Fitting a Minibinder to a Bacterial Exonuclease Domain

A tryptophan, followed along a helix by two valines, marked the chosen site on an exonuclease domain-containing protein from Pseudomonadota. Its partner was a 75-residue minibinder. No experiment stands behind what follows: structures and binding outcomes alike were computed.

Target sequence: MRSAYNAERPPIILDIEASGFGNGSYPIEVGFADTDTSRFCSLIKPFPNWTHWSDNAEAAHGISRQALNERGREPRDVALELNKKLKGCNTYCDGWVVDHPWLMTLFFAVNIEPEFQLSPIELIMTERQIEIWDDIHDKMRACSHGQRHRASTDAWVIQQTWIRSHYLSQ

Starting binder: MRKVRLTEEEMEDLYEMAKEMFRDFAKSGNEEVFKALQEFFTKRLGPYAIVSDEIREKYEKRYEDLFDELLEEAR

Predicted structure:
Amino acid sequence: MRSAYNAERPPIILDIEASGFGNGSYPIEVGFADTDTSRFCSLIKPFPNWTHWSDNAEAAHGISRQALNERGREPRDVALELNKKLKGCNTYCDGWVVDHPWLMTLFFAVNIEPEFQLSPIELIMTERQIEIWDDIHDKMRACSHGQRHRASTDAWVIQQTWIRSHYLSQ
Amino acid sequence: MRKVRLTEEEMEDLYEMAKEMFRDFAKSGNEEVFKALQEFFTKRLGPYAIVSDEIREKYEKRYEDLFDELLEEAR
């Protein structure tokens, strides 16, 4: 773990789309934006017993359960690739209360331990960044208009928000 | 994370999940994570949820009360 965040490198941002919120929900897509702003994204083919589904969540992320079954990668392969790409890294997310359990749902289901850390992005934000975050996030989201709604796009928006809010807070 | 329109029932499910996680982290002694989440929920609850102002204010108060309770337990 880094002892202090280095302002000259963007944080690695991880984002998860899920079947919905609440009991029985599960991850359906994972993505991240790396320190060089390169992106990773993968749909996750649901296990047959992962049956939770929210229409409101589908309206937001645009991914049908049929698309998951047809184009999703095997959960174990996704977990192994995340470990390969992120081993030893600190990663951050803007919805840790749900993202962390969704990540663990993936890893527990395939009996693999995560080899990286996922932490709340607030740990690397100043009070000023927190104060101005939502306004900047809305602007960065508008800049992504027309891009496919993927977890990697959302991760990139969060990363850009961090970069911009950091700059404006100096 | 994209904003999702949530029912009050879904807001309650999210609150109960958060309560379990926060209690675990408060007991683990990871004070930095706990305080980061406290600040997020008391100042920026909206990133997950599109709800009425009434429901938002209700849960902002509930999270504030939860964090006060957990801080007392950690003493």
């Amino acid at each position: 773990m880094r002892s202090a965040y280095n302002a000259e490198r963007p944080p690695i941002i991880l984002d998860i789309e899920a079947s919905g919120f609440g009991n029985g929900s599960y991850p359906i897509e994972v993505g991240f934006a790396d320190t060089d702003t390169s992106r990773f994204c993968s749909l996750i083919k649901p296990f047959p017993n992962w049956t939770h589904w929210s229409d409101n969540a589908e309206a937001a992320h645009g991914i049908s359960r049929q698309a998951l079954n047809e184009r999703g990668r095997e959960p174990r392969d996704v977990a192994l690739e995340l470990n390969k790409k992120l081993k030893g890294c600190n990663t951050y997310c803007d919805g840790w209360v749900v993202d962390h359990p969704w990540l663990m749902t993936l890893f527990f289901a395939v009996n693999i331990e995560p080899e990286f850390q996922l932490s709340p992005i607030e740990l690397i934000m100043t009070e000023r960044q927190i104060e101005i975050w939502d306004d900047i996030h809305d602007k960065m989201r508008a800049c992504s208009h027309g891009q496919r709604h993927r977890a990697s796009t959302d991760a990139w928006v969060i990363q850009q928000t961090w970069i911009r809010s950091h700059y404006l807070s100096q | 994370m994209r904003k999702v329109r949530l029912t009050e029932e879904e807001m309650e499910d999210l609150y109960e999940m958060a309560k379990e996680m926060f209690r675990d982290f408060a007991k683990s002694g990871n004070e930095e994570v706990f305080k980061a989440l406290q600040e997020f929920f008391t100042k920026r609850l909206g990133p997950y949820a599109i709800v009425s102002d009434e429901i938002r204010e209700k849960y902002e108060k509930r999270y504030e009360d939860l964090f006060d309770e957990l801080l007392e337990e950690a003493r």

Initially, the binder's N-terminal loop lay by target Phe21 and Asn56, its first helix covered target Trp96, Val97 and Val98, and its second ran past target Pro120 toward Asp134. Each variant was built on the best design so far, the incumbent, and compared with it. All changes were to the binder.

For the first variant, p.Arg2Asn with p.Glu32Leu and p.Leu37Val, predicted affinity fell far below the incumbent's. Binder Arg2 had formed a salt bridge with target Asp154, Leu37 had rested on target Pro120, and Glu32 had no steady partner. The shorter replacements at 2 and 37 may have lacked reach, but no reliable complex emerged to show this.

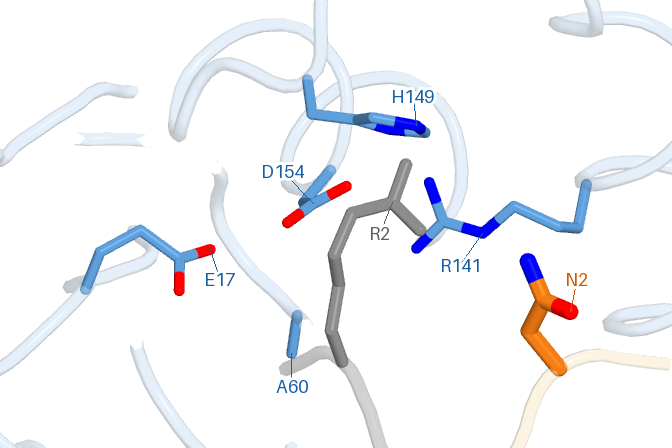
The p.Arg2Asn change overlaid on the earlier pose near target His149 and Asp154, with the old side chain gray, the new one orange and target residues blue. Here and below, any dashes link polar atoms that lie close in one sampled model; the text counts only contacts that most of the models share.

When p.Ala36Lys was introduced, the prediction was tighter binding. This second-helix alanine had only grazed target Glu122, whereas lysine lay against target Ile130 and hydrogen-bonded to the backbone of Met125. Its long hydrocarbon stem and terminal amine probably suited a surface offering both kinds of contact. The variant became the incumbent.

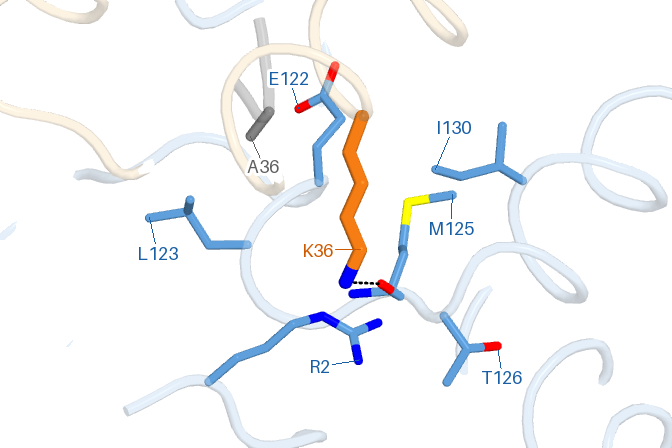
The p.Ala36Lys change beside target Glu122, Met125 and Ile130.

Evaluated together, p.Glu32Lys, p.Phe41Val and p.Tyr48Met gave a binder expected to bind far more weakly. Position 32 had been free of steady contact, but binder Phe41 had touched target Val97, and Tyr48 had met target Phe21. Losing two aromatic rings may have reduced nonpolar cover, although the new complex was too uncertain to inspect.

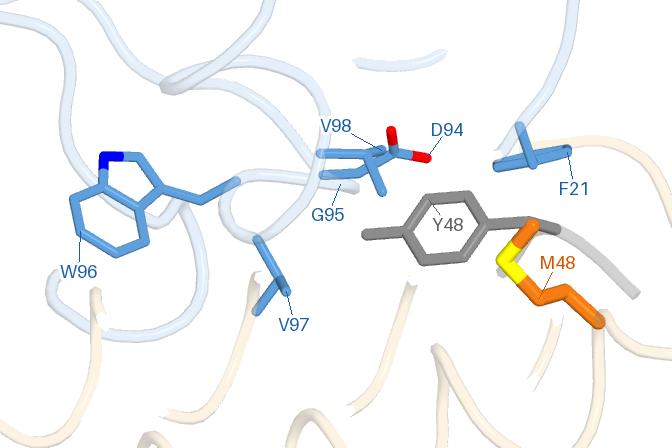
The p.Tyr48Met change near target Phe21 and Val98.

The predicted affinity of p.Arg2Asn with p.Glu10Leu and p.Leu14Asp marked a decline, and the binder docked differently. Asn2 lost the bridge to target Asp154. First-helix positions 10 and 14 had both brushed target Phe21; now Leu10 met target Pro101, Met104 and Phe108, while Asp14 lay on target Trp96 and hydrogen-bonded to His100. Swapping the helix's oily and charged positions may have encouraged the shift.

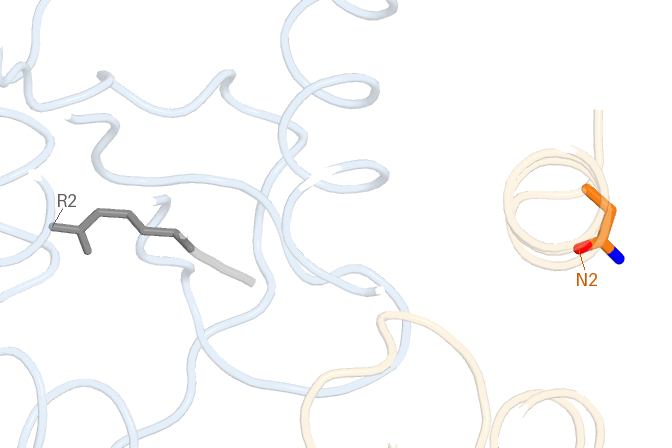
The p.Arg2Asn change, with the old binder overlaid on the new pose and no target residue near enough to draw.

With p.Arg2Ile and p.Lys36Trp in place, modelled binding became much looser, and no pose could be trusted. Isoleucine could not replace arginine's charge beside target Asp154, and tryptophan put a rigid bulk where flexible lysine had reached the target's Met125 backbone. Either could have been responsible.

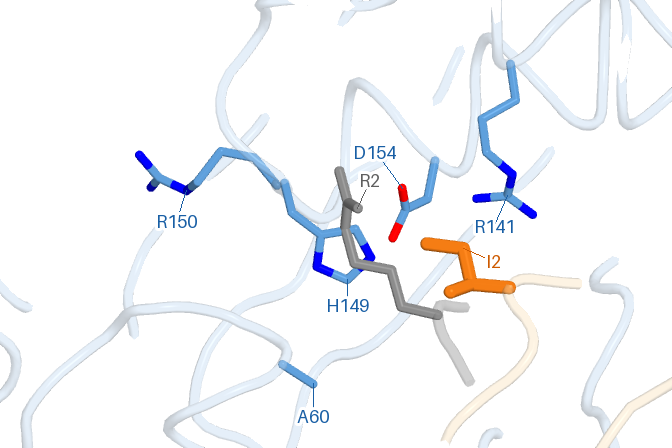
The p.Arg2Ile change near target Arg141 and Asp154.

A variant carrying p.Met17Val, p.Phe40Tyr and p.Phe41Trp was predicted to bind much more weakly. Binder Met17 had covered target Val97 and Val98, Phe41 had adjoined Val97, and Phe40 had touched target Glu122, Met125 and Trp133. Shortening one side chain while enlarging two may have spoiled the fit, but there was no dependable structure to check.

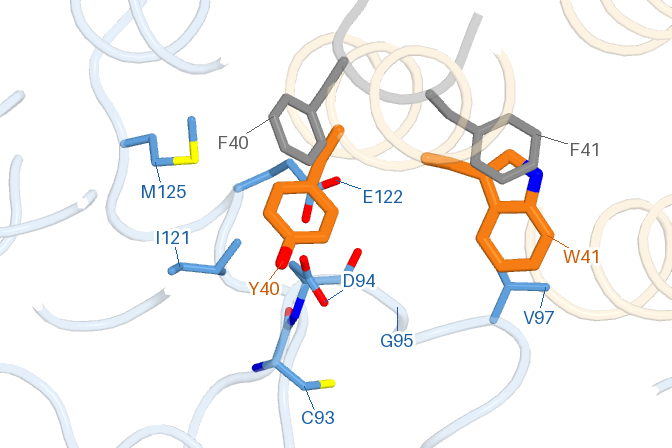
The p.Phe40Tyr and p.Phe41Trp changes overlaid on the earlier pose near target Val97, Glu122 and Met125.

For p.Glu10Tyr, p.Phe40His and p.Arg44Tyr, computed affinity dropped steeply and the binder's placement became uncertain. Glu10 had barely reached target Phe21 and Ser54, Phe40 had lain by target Glu122, and Arg44 had paired with target Asp134. Removing a positive charge from this acidic region was one plausible cost among the three changes.

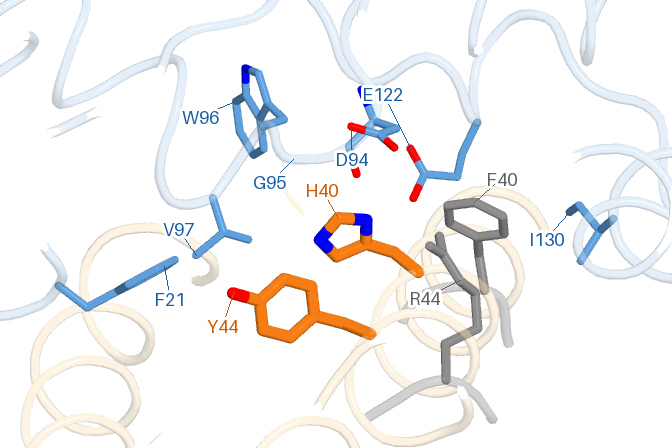
The p.Phe40His and p.Arg44Tyr changes overlaid on the earlier pose near target Asp94, Glu122 and Ile130.

Introducing p.Arg2Trp, p.Phe22Tyr and p.Lys36Leu led to far looser predicted binding, without a credible pose. The new side chains could supply neither the bridge to target Asp154 nor the hydrogen bond to target Met125. Tyrosine also added a hydroxyl to a first-helix ring that had touched nonpolar target Val97. These effects could not be separated.

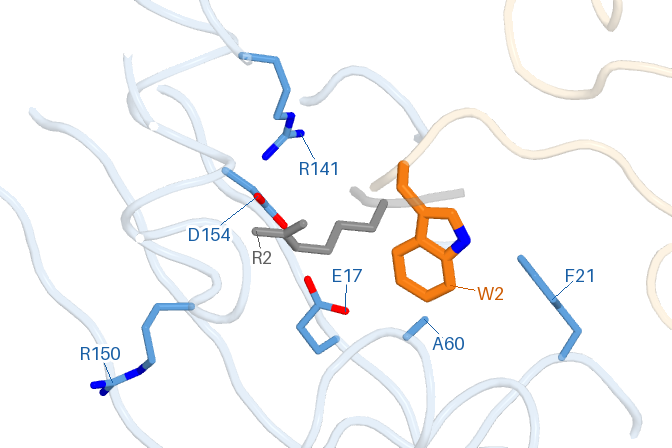
The p.Arg2Trp change near target Ala60, Arg141 and Asp154.

The binder bearing p.Leu37Met, p.Glu39Lys and p.Pro47Arg was expected to bind far more strongly than the incumbent. Along the second helix, Met37 kept leucine's contacts with target Pro120 and Glu122 and also reached Trp96. Lys39 stayed against target Ile130 while adding salt bridges to Glu127 and Glu131. Arg47, replacing a proline with no steady contact, lay on target Asp134 and paired with Asp138. Better charge matching was a likely contributor, though no single change could be credited. All three were carried forward.

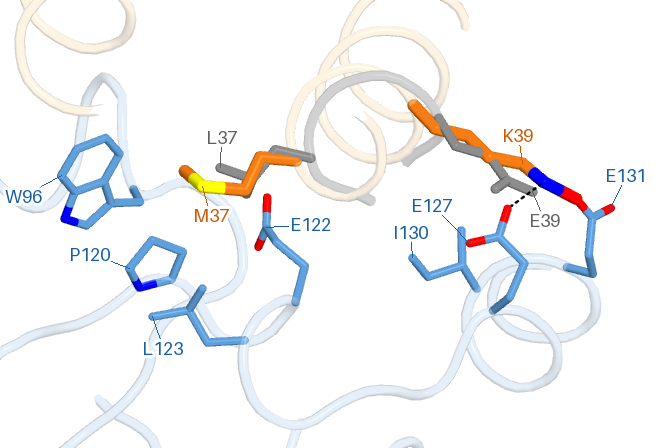
The p.Leu37Met and p.Glu39Lys changes beside target Trp96, Pro120, Glu127 and Glu131.

Predicted affinity for p.Phe40Asp alone showed a large decline. The phenylalanine had touched target Asp94, Ile121, Glu122, Met125, Ile130 and Trp133. Aspartate retained only Glu122 and Ile130, and set its negative charge close to that of Glu122. Repulsion, lost packing or both could have explained the result.

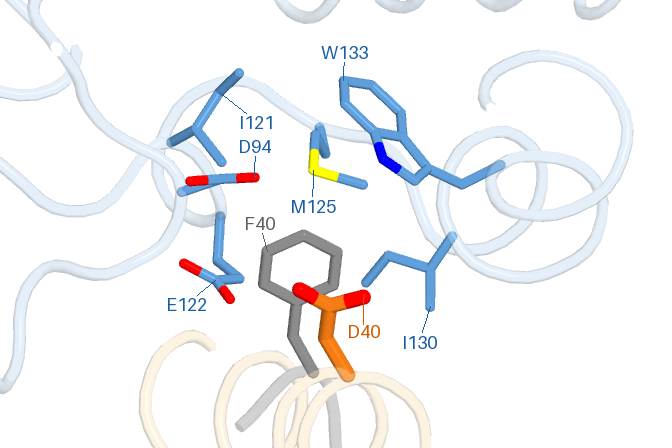
The p.Phe40Asp change among target Asp94, Glu122, Ile130 and Trp133.

When p.Asp13Asn and p.Phe40Asn were introduced, modelled binding tightened. In the first helix, Asn13 traded hydrogen bonds with target Asn23 for bonds to the backbone of Phe21 and Gly22. Asn40 touched the same target residues as aspartate had, but its neutral amide hydrogen-bonded to Glu122. The ring was thus dispensable in this combination, suggesting that charge had been aspartate's main liability. Both changes entered the incumbent, their separate contributions unknown.

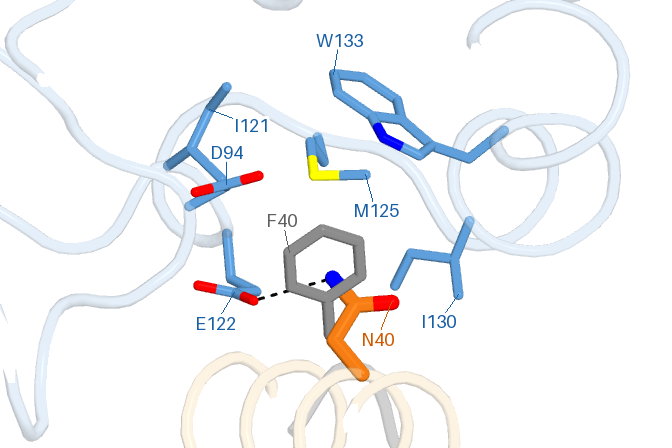
The p.Phe40Asn change among target Asp94, Glu122, Ile130 and Trp133.

Tested as a set, p.Val33Ala, p.Lys36Ala and p.Met37Gln were predicted to bind more weakly than the incumbent. Ala33 largely withdrew from target Glu122 and Leu123, Ala36 lost the hydrogen bond to target Met125 and most nearby packing, and Gln37 touched only target Pro120. The second helix apparently no longer filled this stretch of surface.

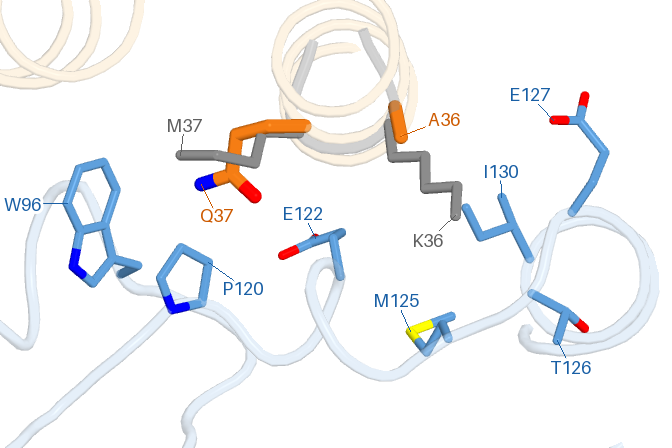
The p.Lys36Ala and p.Met37Gln changes near target Trp96, Pro120, Met125 and Ile130.

The affinity computed for p.Lys39Leu was about that of the incumbent. Leucine gave up the salt bridge to target Glu127 but still rested on Ile130. The ion pair perhaps added little here, or better nonpolar contact offset its loss. Lys39 was retained.

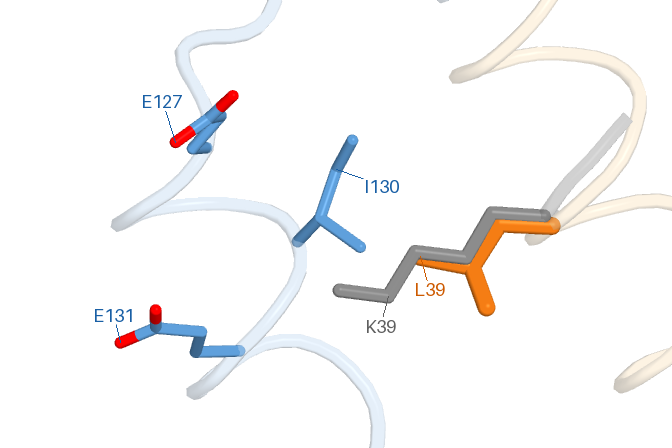
The p.Lys39Leu change beside target Glu127, Ile130 and Glu131.

With p.Met37Gln alone, predicted binding held steady. Glutamine lost target Trp96 but kept Pro120 and Glu122, so a polar side chain of similar length seemed adequate. This pointed to the alanines at 33 and 36, alone or combined with glutamine, as the source of the earlier decline. Met37 stayed.

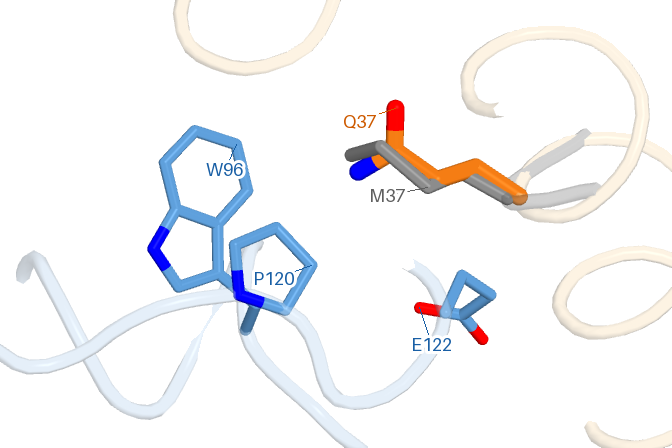
The p.Met37Gln change beside target Trp96, Pro120 and Glu122.

A binder combining p.Val4Leu, p.Lys39His and p.Tyr48Gln was expected to bind about as strongly as the incumbent, and was not adopted. In the N-terminal loop, Leu4 added target Phe21 to valine's contact with Asn56. His39 lost the bridge to target Glu127 and scarcely met Ile130, while Gln48 gave up a faint contact with target His137. The effects were presumably small or offsetting.

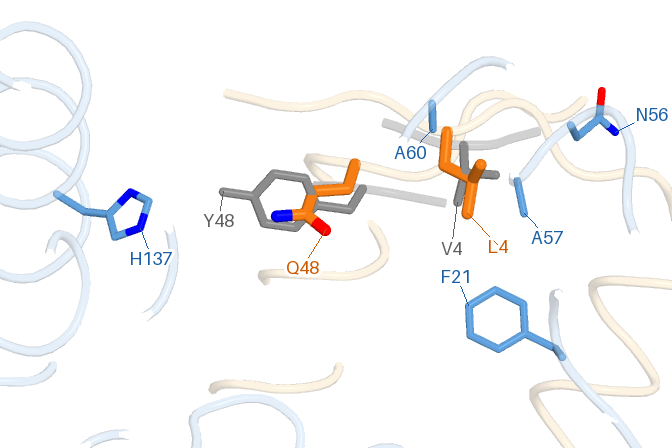
The p.Val4Leu and p.Tyr48Gln changes, with target Phe21, Asn56 and His137.

For p.Tyr48Gln by itself, predicted affinity was essentially unchanged. In this incumbent the tyrosine only skimmed target His137, and glutamine found no steady partner, so there was probably little to lose. The incumbent stood.

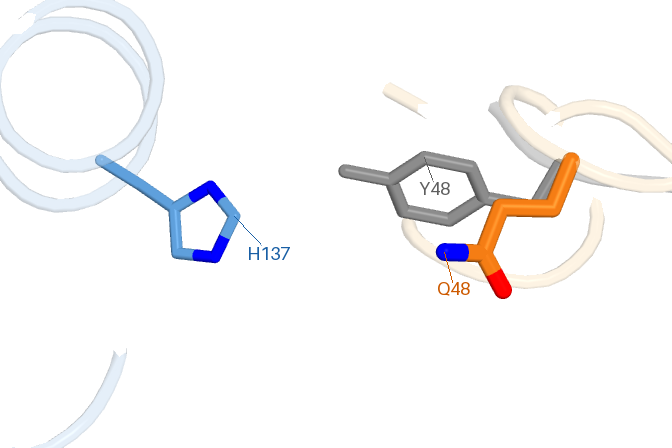
The p.Tyr48Gln change near target His137.

On introducing p.Arg2Lys and p.Met21Trp, the prediction was much looser binding. Lys2 still touched target Ala60 but lost the hydrogen bond to its backbone. Binder Met21 had nestled among target Trp96, Val97, His100 and Pro101; tryptophan exchanged Trp96 and Pro101 for Pro120, and binder Phe25 lost both Trp96 and Pro120. The bulky ring may have disturbed the first helix's seating, although the lysine could have shared the cost.

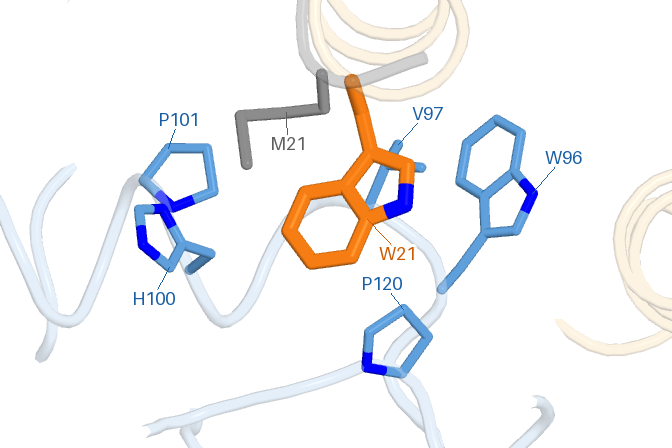
The p.Met21Trp change among target Trp96, Val97, His100, Pro101 and Pro120.

The best design overall was therefore the eleventh variant, carrying p.Asp13Asn, p.Ala36Lys, p.Leu37Met, p.Glu39Lys, p.Phe40Asn and p.Pro47Arg. Its interface was modelled with confidence, and its predicted binding far exceeded that of the starting design.

Final binder: MRKVRLTEEEMENLYEMAKEMFRDFAKSGNEEVFKKMQKNFTKRLGRYAIVSDEIREKYEKRYEDLFDELLEEAR

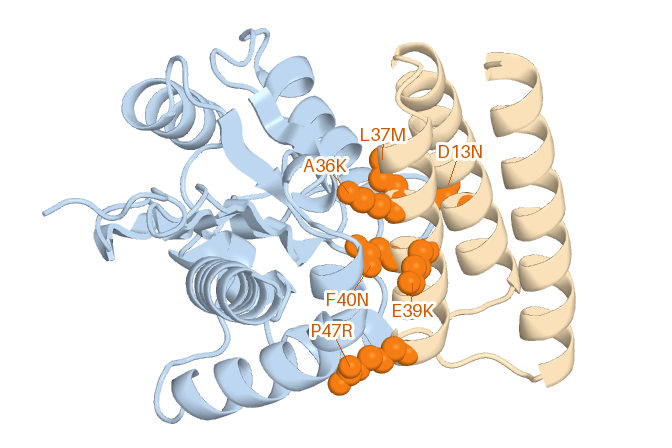
The whole final complex, with the target pale blue, the binder pale orange and side chains differing from the start as orange spheres.

The predictions favored a binder that met two kinds of surface. Over the nonpolar patch of target Trp96, Val97, Val98 and Pro101, they favored the existing hydrophobic set of binder Met17, Met21, Phe22, Phe25 and Phe41; variants that resized members of it fared badly, though always alongside other changes. Binder Asn13 reached the backbone of the target's Phe21 loop. Arg2 appeared worth keeping, although it was never changed alone.

Along the acidic stretch from target Glu122 to Asp138, the predictions favored long basic side chains, most clearly binder Lys36, with Lys43, Arg44 and Arg47 supplying salt bridges. Position 40 accommodated a neutral amide beside target Glu122, position 37 accepted methionine or glutamine, and positions 39 and 48 tolerated replacement. The choices to avoid were aspartate at 40, trimming 33 and 36 to alanine and, less certainly, a bulky ring at 21.